# Minibinder design against an Rrf2 family transcriptional regulator from Gammaproteobacteria

Target sequence: MKISSKARYAIQSMLQLALSPDARPVTLSQLTQQQGISPSYLEQLLAGLRGQTLVSGVRGPGGGYRLAKAADKISIEDIIIAVHEEHVIRPPKSQHEDSLYNDMWWDLSERLQSFLTGISLADLMAREDVQRHLHEQHLLKGRQPETMA

Starting binder: MTEEEKEEFVEKVERYVLLFEEQDRSLLSGDIDVIEEIAELFEELLEWYDEVDPELGVKAWRRVQEKLAERRQ

Co-folded model of the target and the binder:
């Protein structure tokens, strides 16, 4: 199970929720259409995100999913932890005979965790590439009907 | 591990650590592709965990510490 593929889809789904106009809930169907993955796989990711209180469900007509926290309070590390059942980025335990060896694996892990903890979902929302993607989707949907009848 | 694989491991450890020291945080923090690449590097290093003996690990770590000391000058 690769951390990178689950992480990418989970982050992209969270980003779609964060960018929803007027914070409207996003349906499972809308998420699967945008991500191009099976509904079953996406439901698995959403269950993890709900379990860590990053996403909440909204029942009934007009329902779906939305963020359970402000985007600037959600780190990339939070998202990755939520969708992985195992802590695959933790260093293996070793004894003091290998203290310098343990320092290496610990440092490698701490650098990744600090990096991911330091990036918020709000940081991703501000990126030019994400804003360009939204602009392209807006152009595909957006028309200018207000000037013509 | 072959001698080629041992050198590859040492180089990946160095590349991984230096990415965090050399890259602009604003450039790294907002790019999902960069985030994914860094995570993949870490997973690749972990795949060698059971094969890397302590001596190789110490060698890799000392090379990294030497590079970091050079940058602080």
């Amino acid at each position: 199970m690769k951390i990178s593929s689950k992480a990418r889809y989970a982050i992209q789904s969270m980003l779609q929720l964060a960018l929803s106009p007027d914070a409207r809930p996003v349906t499972l169907s809308q998420l699967t259409q945008q991500q191009g993955i099976s509904p079953s796989y996406l439901e698995q990711l959403l269950a993890g995100l709900r379990g860590q209180t990053l996403v909440s469900g909204v029942r009934g007509p007009g329902g779906g999913y939305r963020l359970a926290k402000a985007a600037d309070k959600i780190s990339i590390e939070d998202i990755i932890i939520a969708v992985h059942e195992e802590h695959v980025i933790r260093p293996p335990k070793s004894q003091h005979e290998d203290s310098l060896y343990n320092d290496m694996w610990w440092d490698l892990s701490e650098r990744l965790q600090s990096f991911l903890t330091g990036i918020s979902l709000a940081d991703l929302m501000a990126r030019e590439d994400v804003q360009r993607h939204l602009h392209e989707q807006h152009l595909l949907k957006g028309r200018q009907p207000e000037t013509m009848a | 591990m072959t001698e080629e694989e041992k050198e590859e491991f040492v180089e990946k450890v160095e590349r991984y650590v230096l990415l965090f020291e050399e890259q602009d945080r604003s450039l790294l923090s907002g790019d999902i592709d960069v985030i994914e690449e860094i995570a993949e590097l870490f997973e690749e290093l972990l795949e060698w965990y059971d094969e890397v003996d302590p001596e190789l690990g110490v060698k890799a770590w000392r090379r990294v510490q030497e590079k970091l000391a050079e940058r602080r000058q």

All structures and binding outcomes described here were predicted by computation, and none was measured.

## Design 1

E40->R, F42->Y and G57->A together ranked better than the starting binder. In binder helix 3, A57 rested against target Y101 and M104, which glycine had only grazed. Y42 kept phenylalanine's contacts with target I89, L108, S109 and L112, while R40 gave up a hydrogen bond to target S4. Alanine's added packing and helix preference may have helped, though no edit was tested alone. This design became the reference.

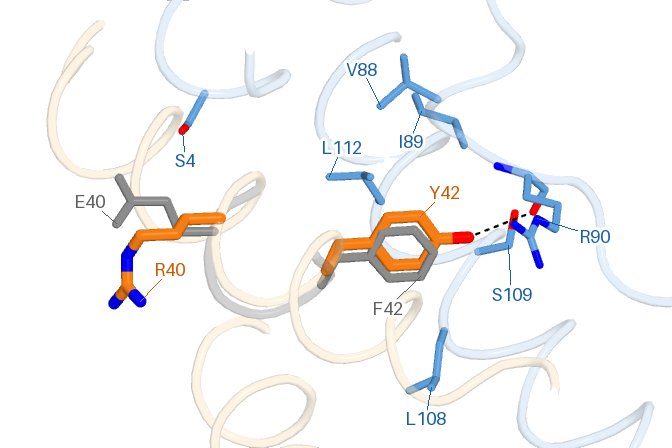
F42->Y and E40->R near target S4, I89, L108 and L112, with old side chains in gray, new ones in orange and target residues in blue. The close-ups each come from a single predicted structure, whose polar contacts are dashed; some don't hold up in repeat predictions, and the text doesn't count them.

## Design 2

D31->S, E43->D and L46->E were predicted to be harmless, and the reference was kept. Binder position 31 lost its salt bridge to target R127. The shorter D43 still hydrogen-bonded to the backbone of target I3 but no longer to S4, and E46 gave up most of leucine's contact with target W105. These contacts appeared dispensable.

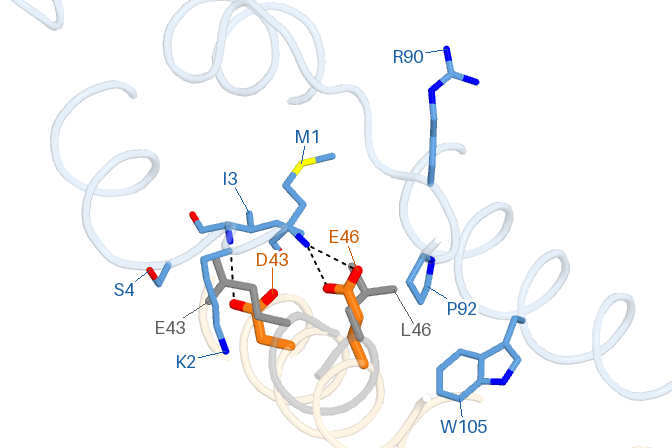
E43->D and L46->E near target K2, I3, S4 and W105.

## Design 3

F9->M, S29->I and L45->E ranked far worse than the reference. The binder could not be placed reliably, so its new contacts were unknown. Previously, binder F9 had lain against target M104 and W105, L45 against W105, and the S29 backbone had hydrogen-bonded to target R127. Losing a ring and placing a charge beside the same tryptophan could both have been costly.

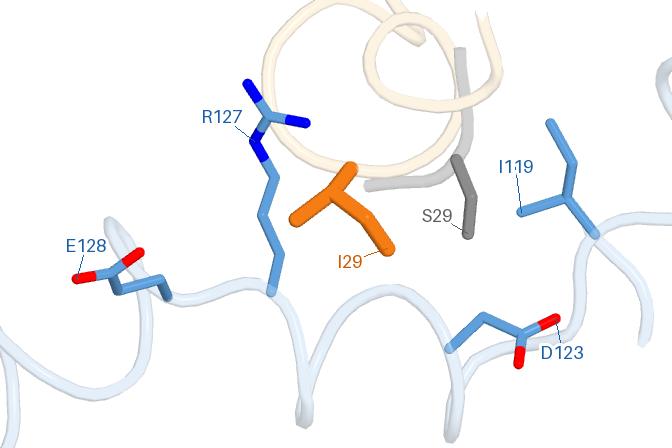
S29->I, overlaid on the reference pose, near target I119, D123 and R127.

## Design 4

The predicted effect of Y16->M, G30->Y and E43->W was strongly negative. Binder Y16 had leaned on target L108 and hydrogen-bonded to its backbone, whereas methionine, with no hydroxyl, only brushed it. W43 lost the hydrogen bonds to the target I3 and S4 backbone. Y30 reached target F115 and I119 but lost a backbone hydrogen bond to R127. Each edit thus removed a polar contact, and any could have contributed.

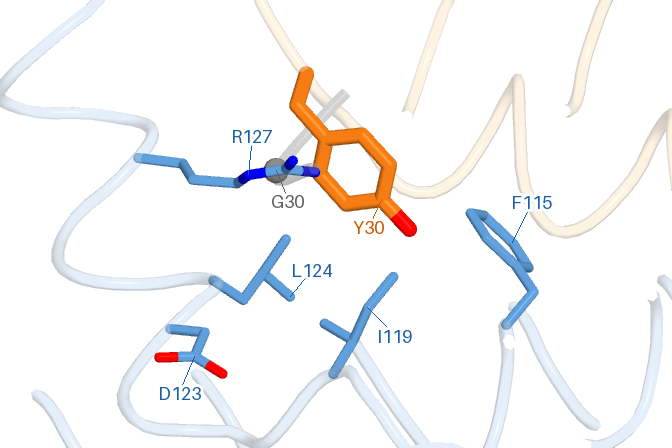
G30->Y near target F115, I119 and R127.

## Design 5

Combining F9->L, E43->W and W61->A was predicted to destabilize the complex severely, and no dependable binding position emerged. The edits removed two binder rings from around target M104: F9, which also met W105, and W61, which also met D107. They also removed the glutamate that bonded to the backbone near the target's N-terminus. The cost could not be divided among them.

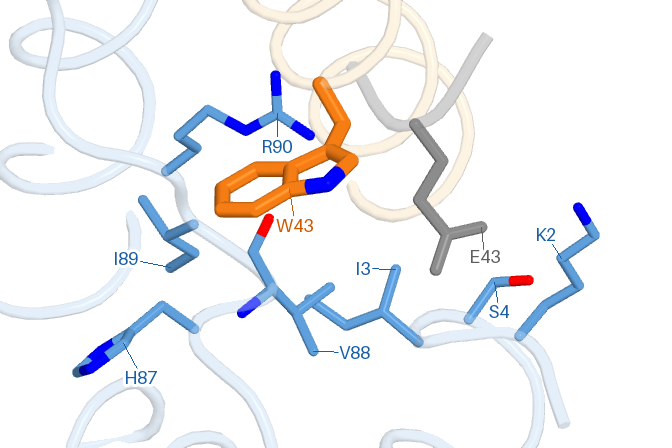
E43->W, overlaid on the reference pose, near target K2, I3, S4 and V88.

## Design 6

With Y49->T and W61->H, the ranking stayed about level and the reference was unchanged. T49 lost tyrosine's contact with target W105 and its hydrogen bond to the K93 backbone, but touched P92 and kept a backbone hydrogen bond to Y101. H61 made no lasting target contact. Neither large ring seemed essential, perhaps because binder L46 and P54 gained packing on target P92 and Y101.

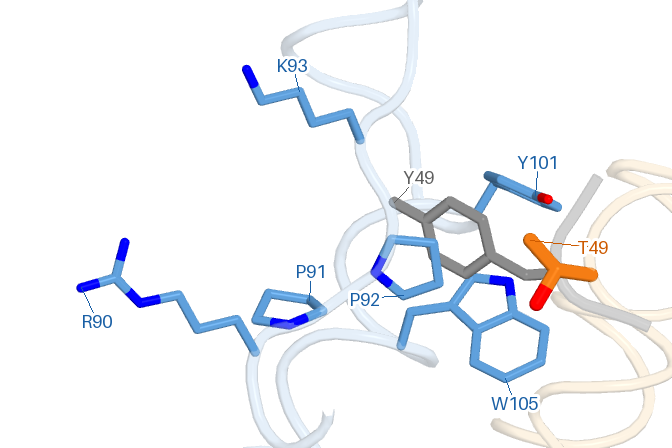
Y49->T near target P92, K93, Y101 and W105.

## Design 7

I32->K and P54->E were predicted to be harmful. At the start of binder helix 2, I32 had nestled against target R8 and I11, while lysine left both and only skimmed L124. E54 made more contact with target Y101 than proline had. The likelier cause was the lysine, which replaced a branched hydrophobic group with a positive charge near an arginine.

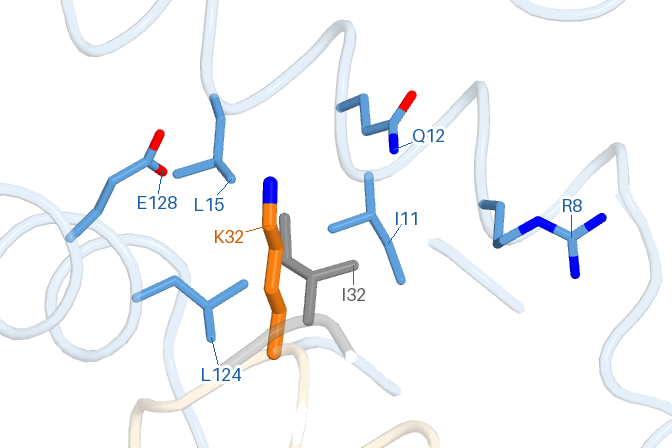
I32->K near target R8, I11 and L124.

## Design 8

Y16->H with Y49->R ranked worse than the reference. H16 still lay against target L108 but made no hydrogen bond to its backbone. R49 kept contacts with target Y101 and W105 and lost the bond to the K93 backbone. Since design 6 had tolerated losing that K93 bond, suspicion fell mainly on the shorter histidine.

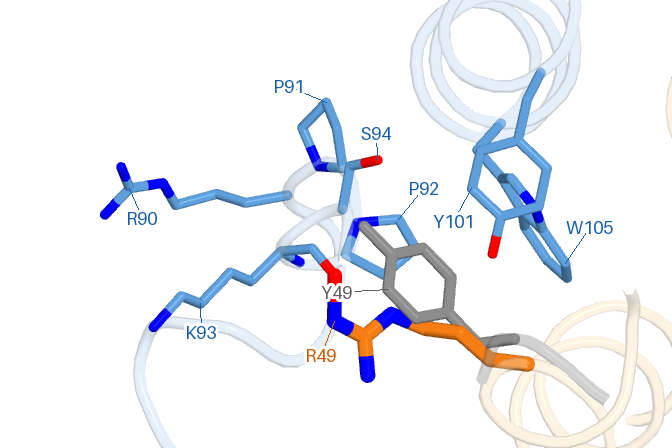
Y49->R near target K93, Y101 and W105.

## Design 9

For F20->I and A39->L, the predicted effect was positive. In binder helix 2, alanine had met only target S4, but L39 also reached I80 and L112. In helix 1, I20 kept target R111 and F115 while releasing L112. Leucine plausibly filled a hydrophobic space, and the smaller I20 may have made room for it. Binder L28 also gained contact with target V130. Both edits were carried into the new reference.

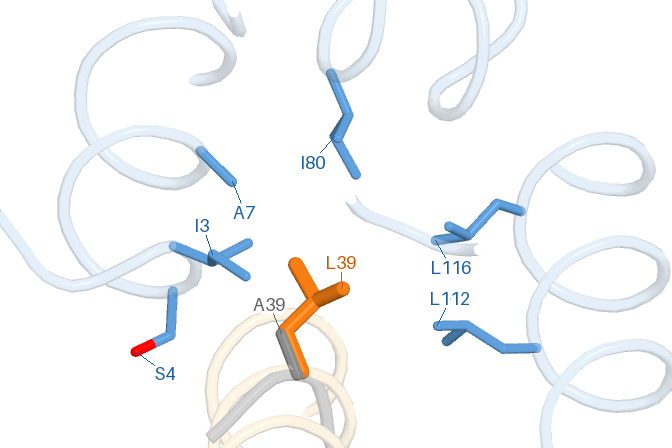
A39->L near target S4, I80 and L112.

## Design 10

D24->E, E36->D and L45->F had little predicted effect and were not retained. Binder position 24 remained at the fringe of target F115. D36 stopped packing against target S4 and R8 but preserved the R8 salt bridge, suggesting that charge mattered more than length. F45 stayed on target W105 and added L108, so a larger hydrophobic group fitted without evident benefit.

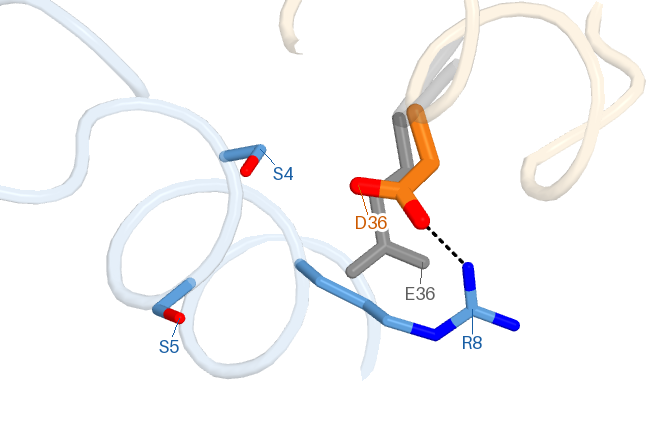
E36->D near target S4 and R8.

## Design 11

R40->M, P54->L and A57->R ranked about the same as the reference, which stayed in place. M40 was as marginal to target S4 as arginine had been, and L54 lost proline's contact with target D98. R57 lay along target M104 and W105 instead of Y101 and M104. This end of binder helix 3 apparently had room for a long side chain.

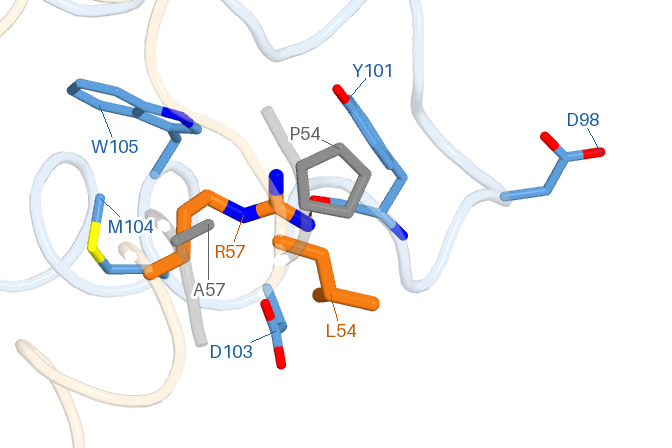
A57->R and P54->L near target D98, Y101, M104 and W105.

## Design 12

Y16->A, L39->W and E43->D were predicted to be very harmful. A16 lost both the packing and the hydrogen bond at target L108. W39 lay against target I3, S4, A7 and I11, abandoning I80 and L112, perhaps because it was too bulky for leucine's space. D43 kept its bond to the target I3 backbone and had been tolerated in design 2, which pointed to the other two edits.

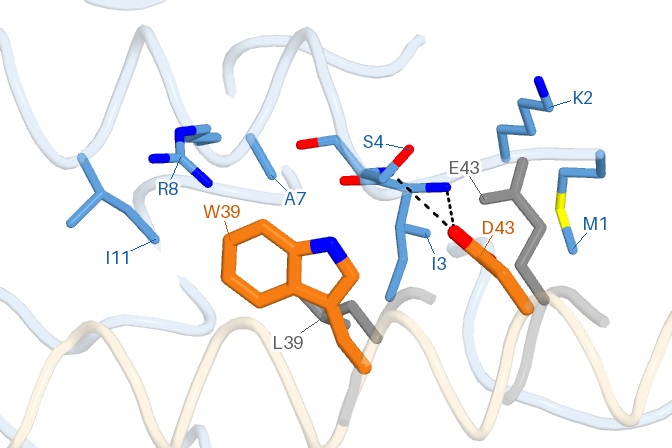
L39->W and E43->D near target I3, S4, A7 and I11.

## Design 13

The predicted effect of S29->D, R40->H and A57->E was neutral, so the reference stood. D29 brought a negative charge close to target D123, H40 touched target K2, and E57 hydrogen-bonded to target W105 while staying against M104. The new contacts may have offset the repulsion, or these positions may simply have been permissive.

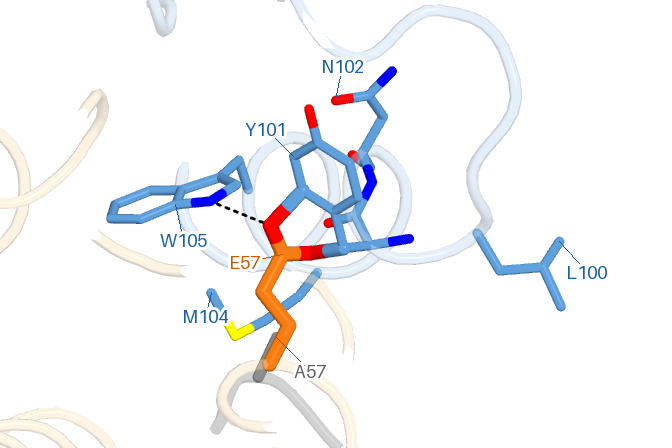
A57->E near target Y101, M104 and W105.

## Design 14

R40->K and E43->Y were predicted to be harmless and left the reference as it was. K40 remained almost clear of target S4. Y43 kept contact with target I3, but its hydrogen bond went to the backbone of V88 instead of I3. Binder position 43 could therefore hold an aromatic ring and did not seem to need a charge.

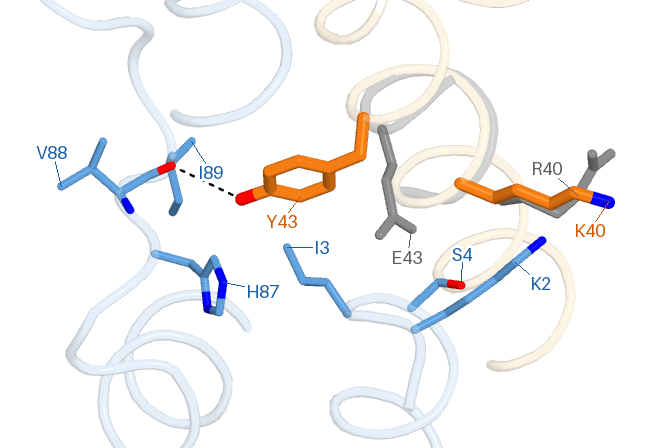
E43->Y and R40->K near target I3, S4 and V88.

## Design 15

The pair Y16->V and L45->H ranked far worse. V16 still touched target L108 but could not hydrogen-bond to its backbone. H45 remained against target W105, while neighboring binder L46 lost its contacts with target P91 and W105. The missing hydroxyl and a more polar group beside the tryptophan were both plausible causes.

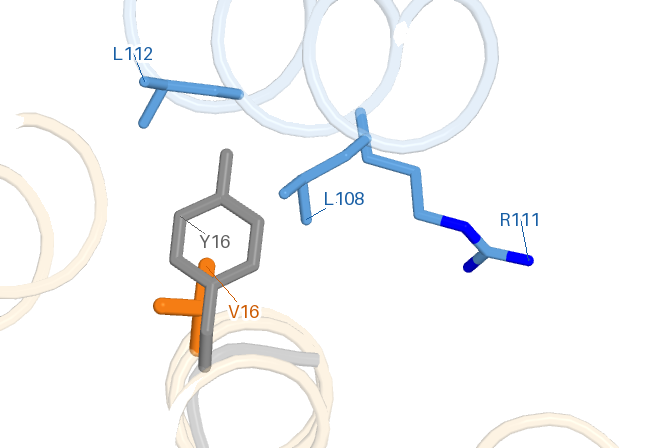
Y16->V near target L108, R111 and L112.

## Design 16

E21->D, L28->F and E43->M were predicted neither to stabilize nor to destabilize the complex, and were dropped. D21 lost the salt bridge to target R111. In the binder loop, F28 moved from target R127 and V130 to F115 and I119. M43 lay against target I3 and V88 without hydrogen bonding, which suggested that neither glutamate's polar contact was essential.

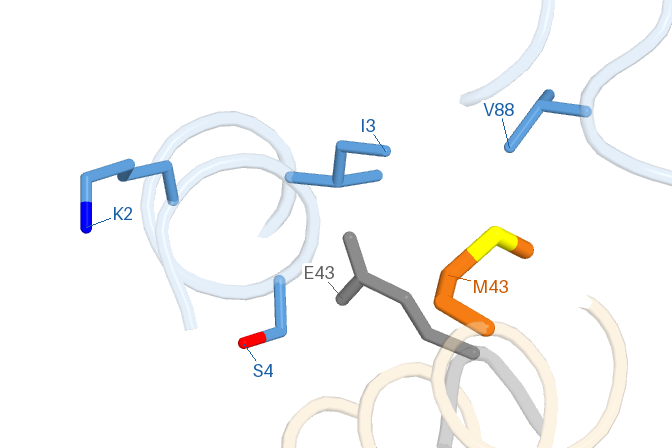
E43->M near target I3 and V88.

## Design 17

F9->Y, L39->I and L45->N had a large negative predicted effect. Y9 drew away from target M104 and W105, and N45 placed a polar amide against W105. I39 met target I3, S4 and L116 instead of reaching I80 and L112, possibly because it branches closer to the backbone than leucine. Added polarity, altered shape or both could have been responsible.

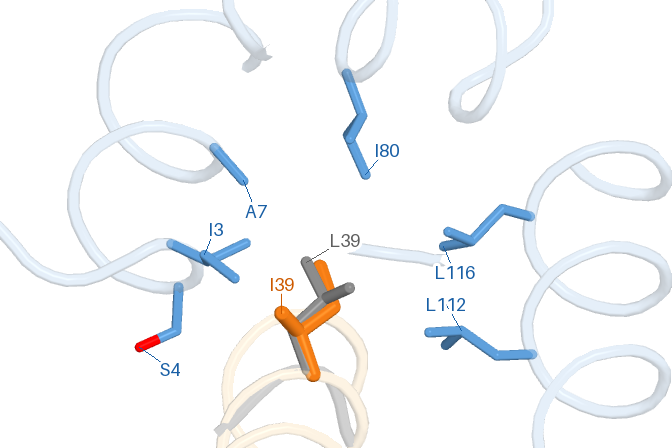
L39->I near target I3, S4, I80, L112 and L116.

## Design 18

G30->P and D31->S were predicted to stabilize the complex and were adopted as the reference. In the loop before binder helix 2, glycine had hardly engaged the target, whereas P30 settled against target F115 and I119. S31 kept touching target R127 without the salt bridge, and binder S29 gained hydrogen bonds to R127 and the D123 backbone. D31->S had brought no gain in design 2's different background, so proline, by packing and stiffening the loop, was the likelier contributor.

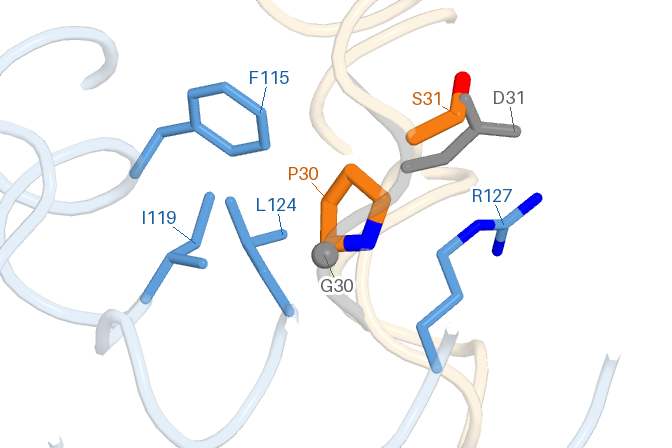
G30->P and D31->S near target F115, I119, L124 and R127.

## Final design and target preferences

Design 18 was the best overall and ranked far better than the starting binder, with a confidently predicted interface. It carried F20->I, G30->P, D31->S, A39->L, E40->R, F42->Y and G57->A.

Final binder: MTEEEKEEFVEKVERYVLLIEEQDRSLLSPSIDVIEEILRLYEELLEWYDEVDPELAVKAWRRVQEKLAERRQ

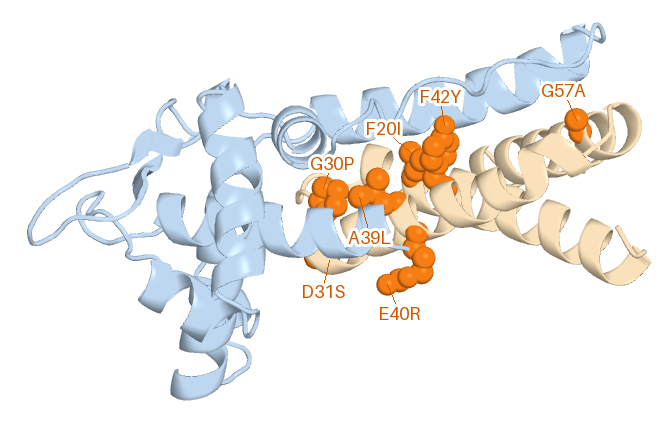
The final complex, with the target in pale blue, the binder in pale orange and side chains that differ from the start as orange spheres.

The predictions favored hydrophobic coverage of the target helix running from M104 to F115. Around target M104 and W105, they favored phenylalanine at binder position 9 and leucine or phenylalanine at 45. At binder position 16, they favored tyrosine, which both packed on target L108 and hydrogen-bonded to its backbone. Every design that replaced F9 or Y16, or made position 45 polar, ranked worse, although each carried other edits too.

Close fit appeared to matter more than bulk. The favored binder residues were L39 against target I80 and L112, I20 against R111 and F115, P30 against F115 and I119, and I32 against R8 and I11. Binder I35 and Y42 also covered hydrophobic surface, and D33 and E36 paired with target R8, but the need for these contacts was not tested. Binder positions 40, 43 and 57 accepted varied side chains, and the salt bridges from 21 and 31 appeared optional.

Besides preserving F9, Y16 and a nonpolar position 45, the predictions favored avoiding lysine at binder position 32 and tryptophan or isoleucine at 39. Tyrosine at 30 and tryptophan at 43 were also suspect, though they appeared only alongside edits to F9 or Y16.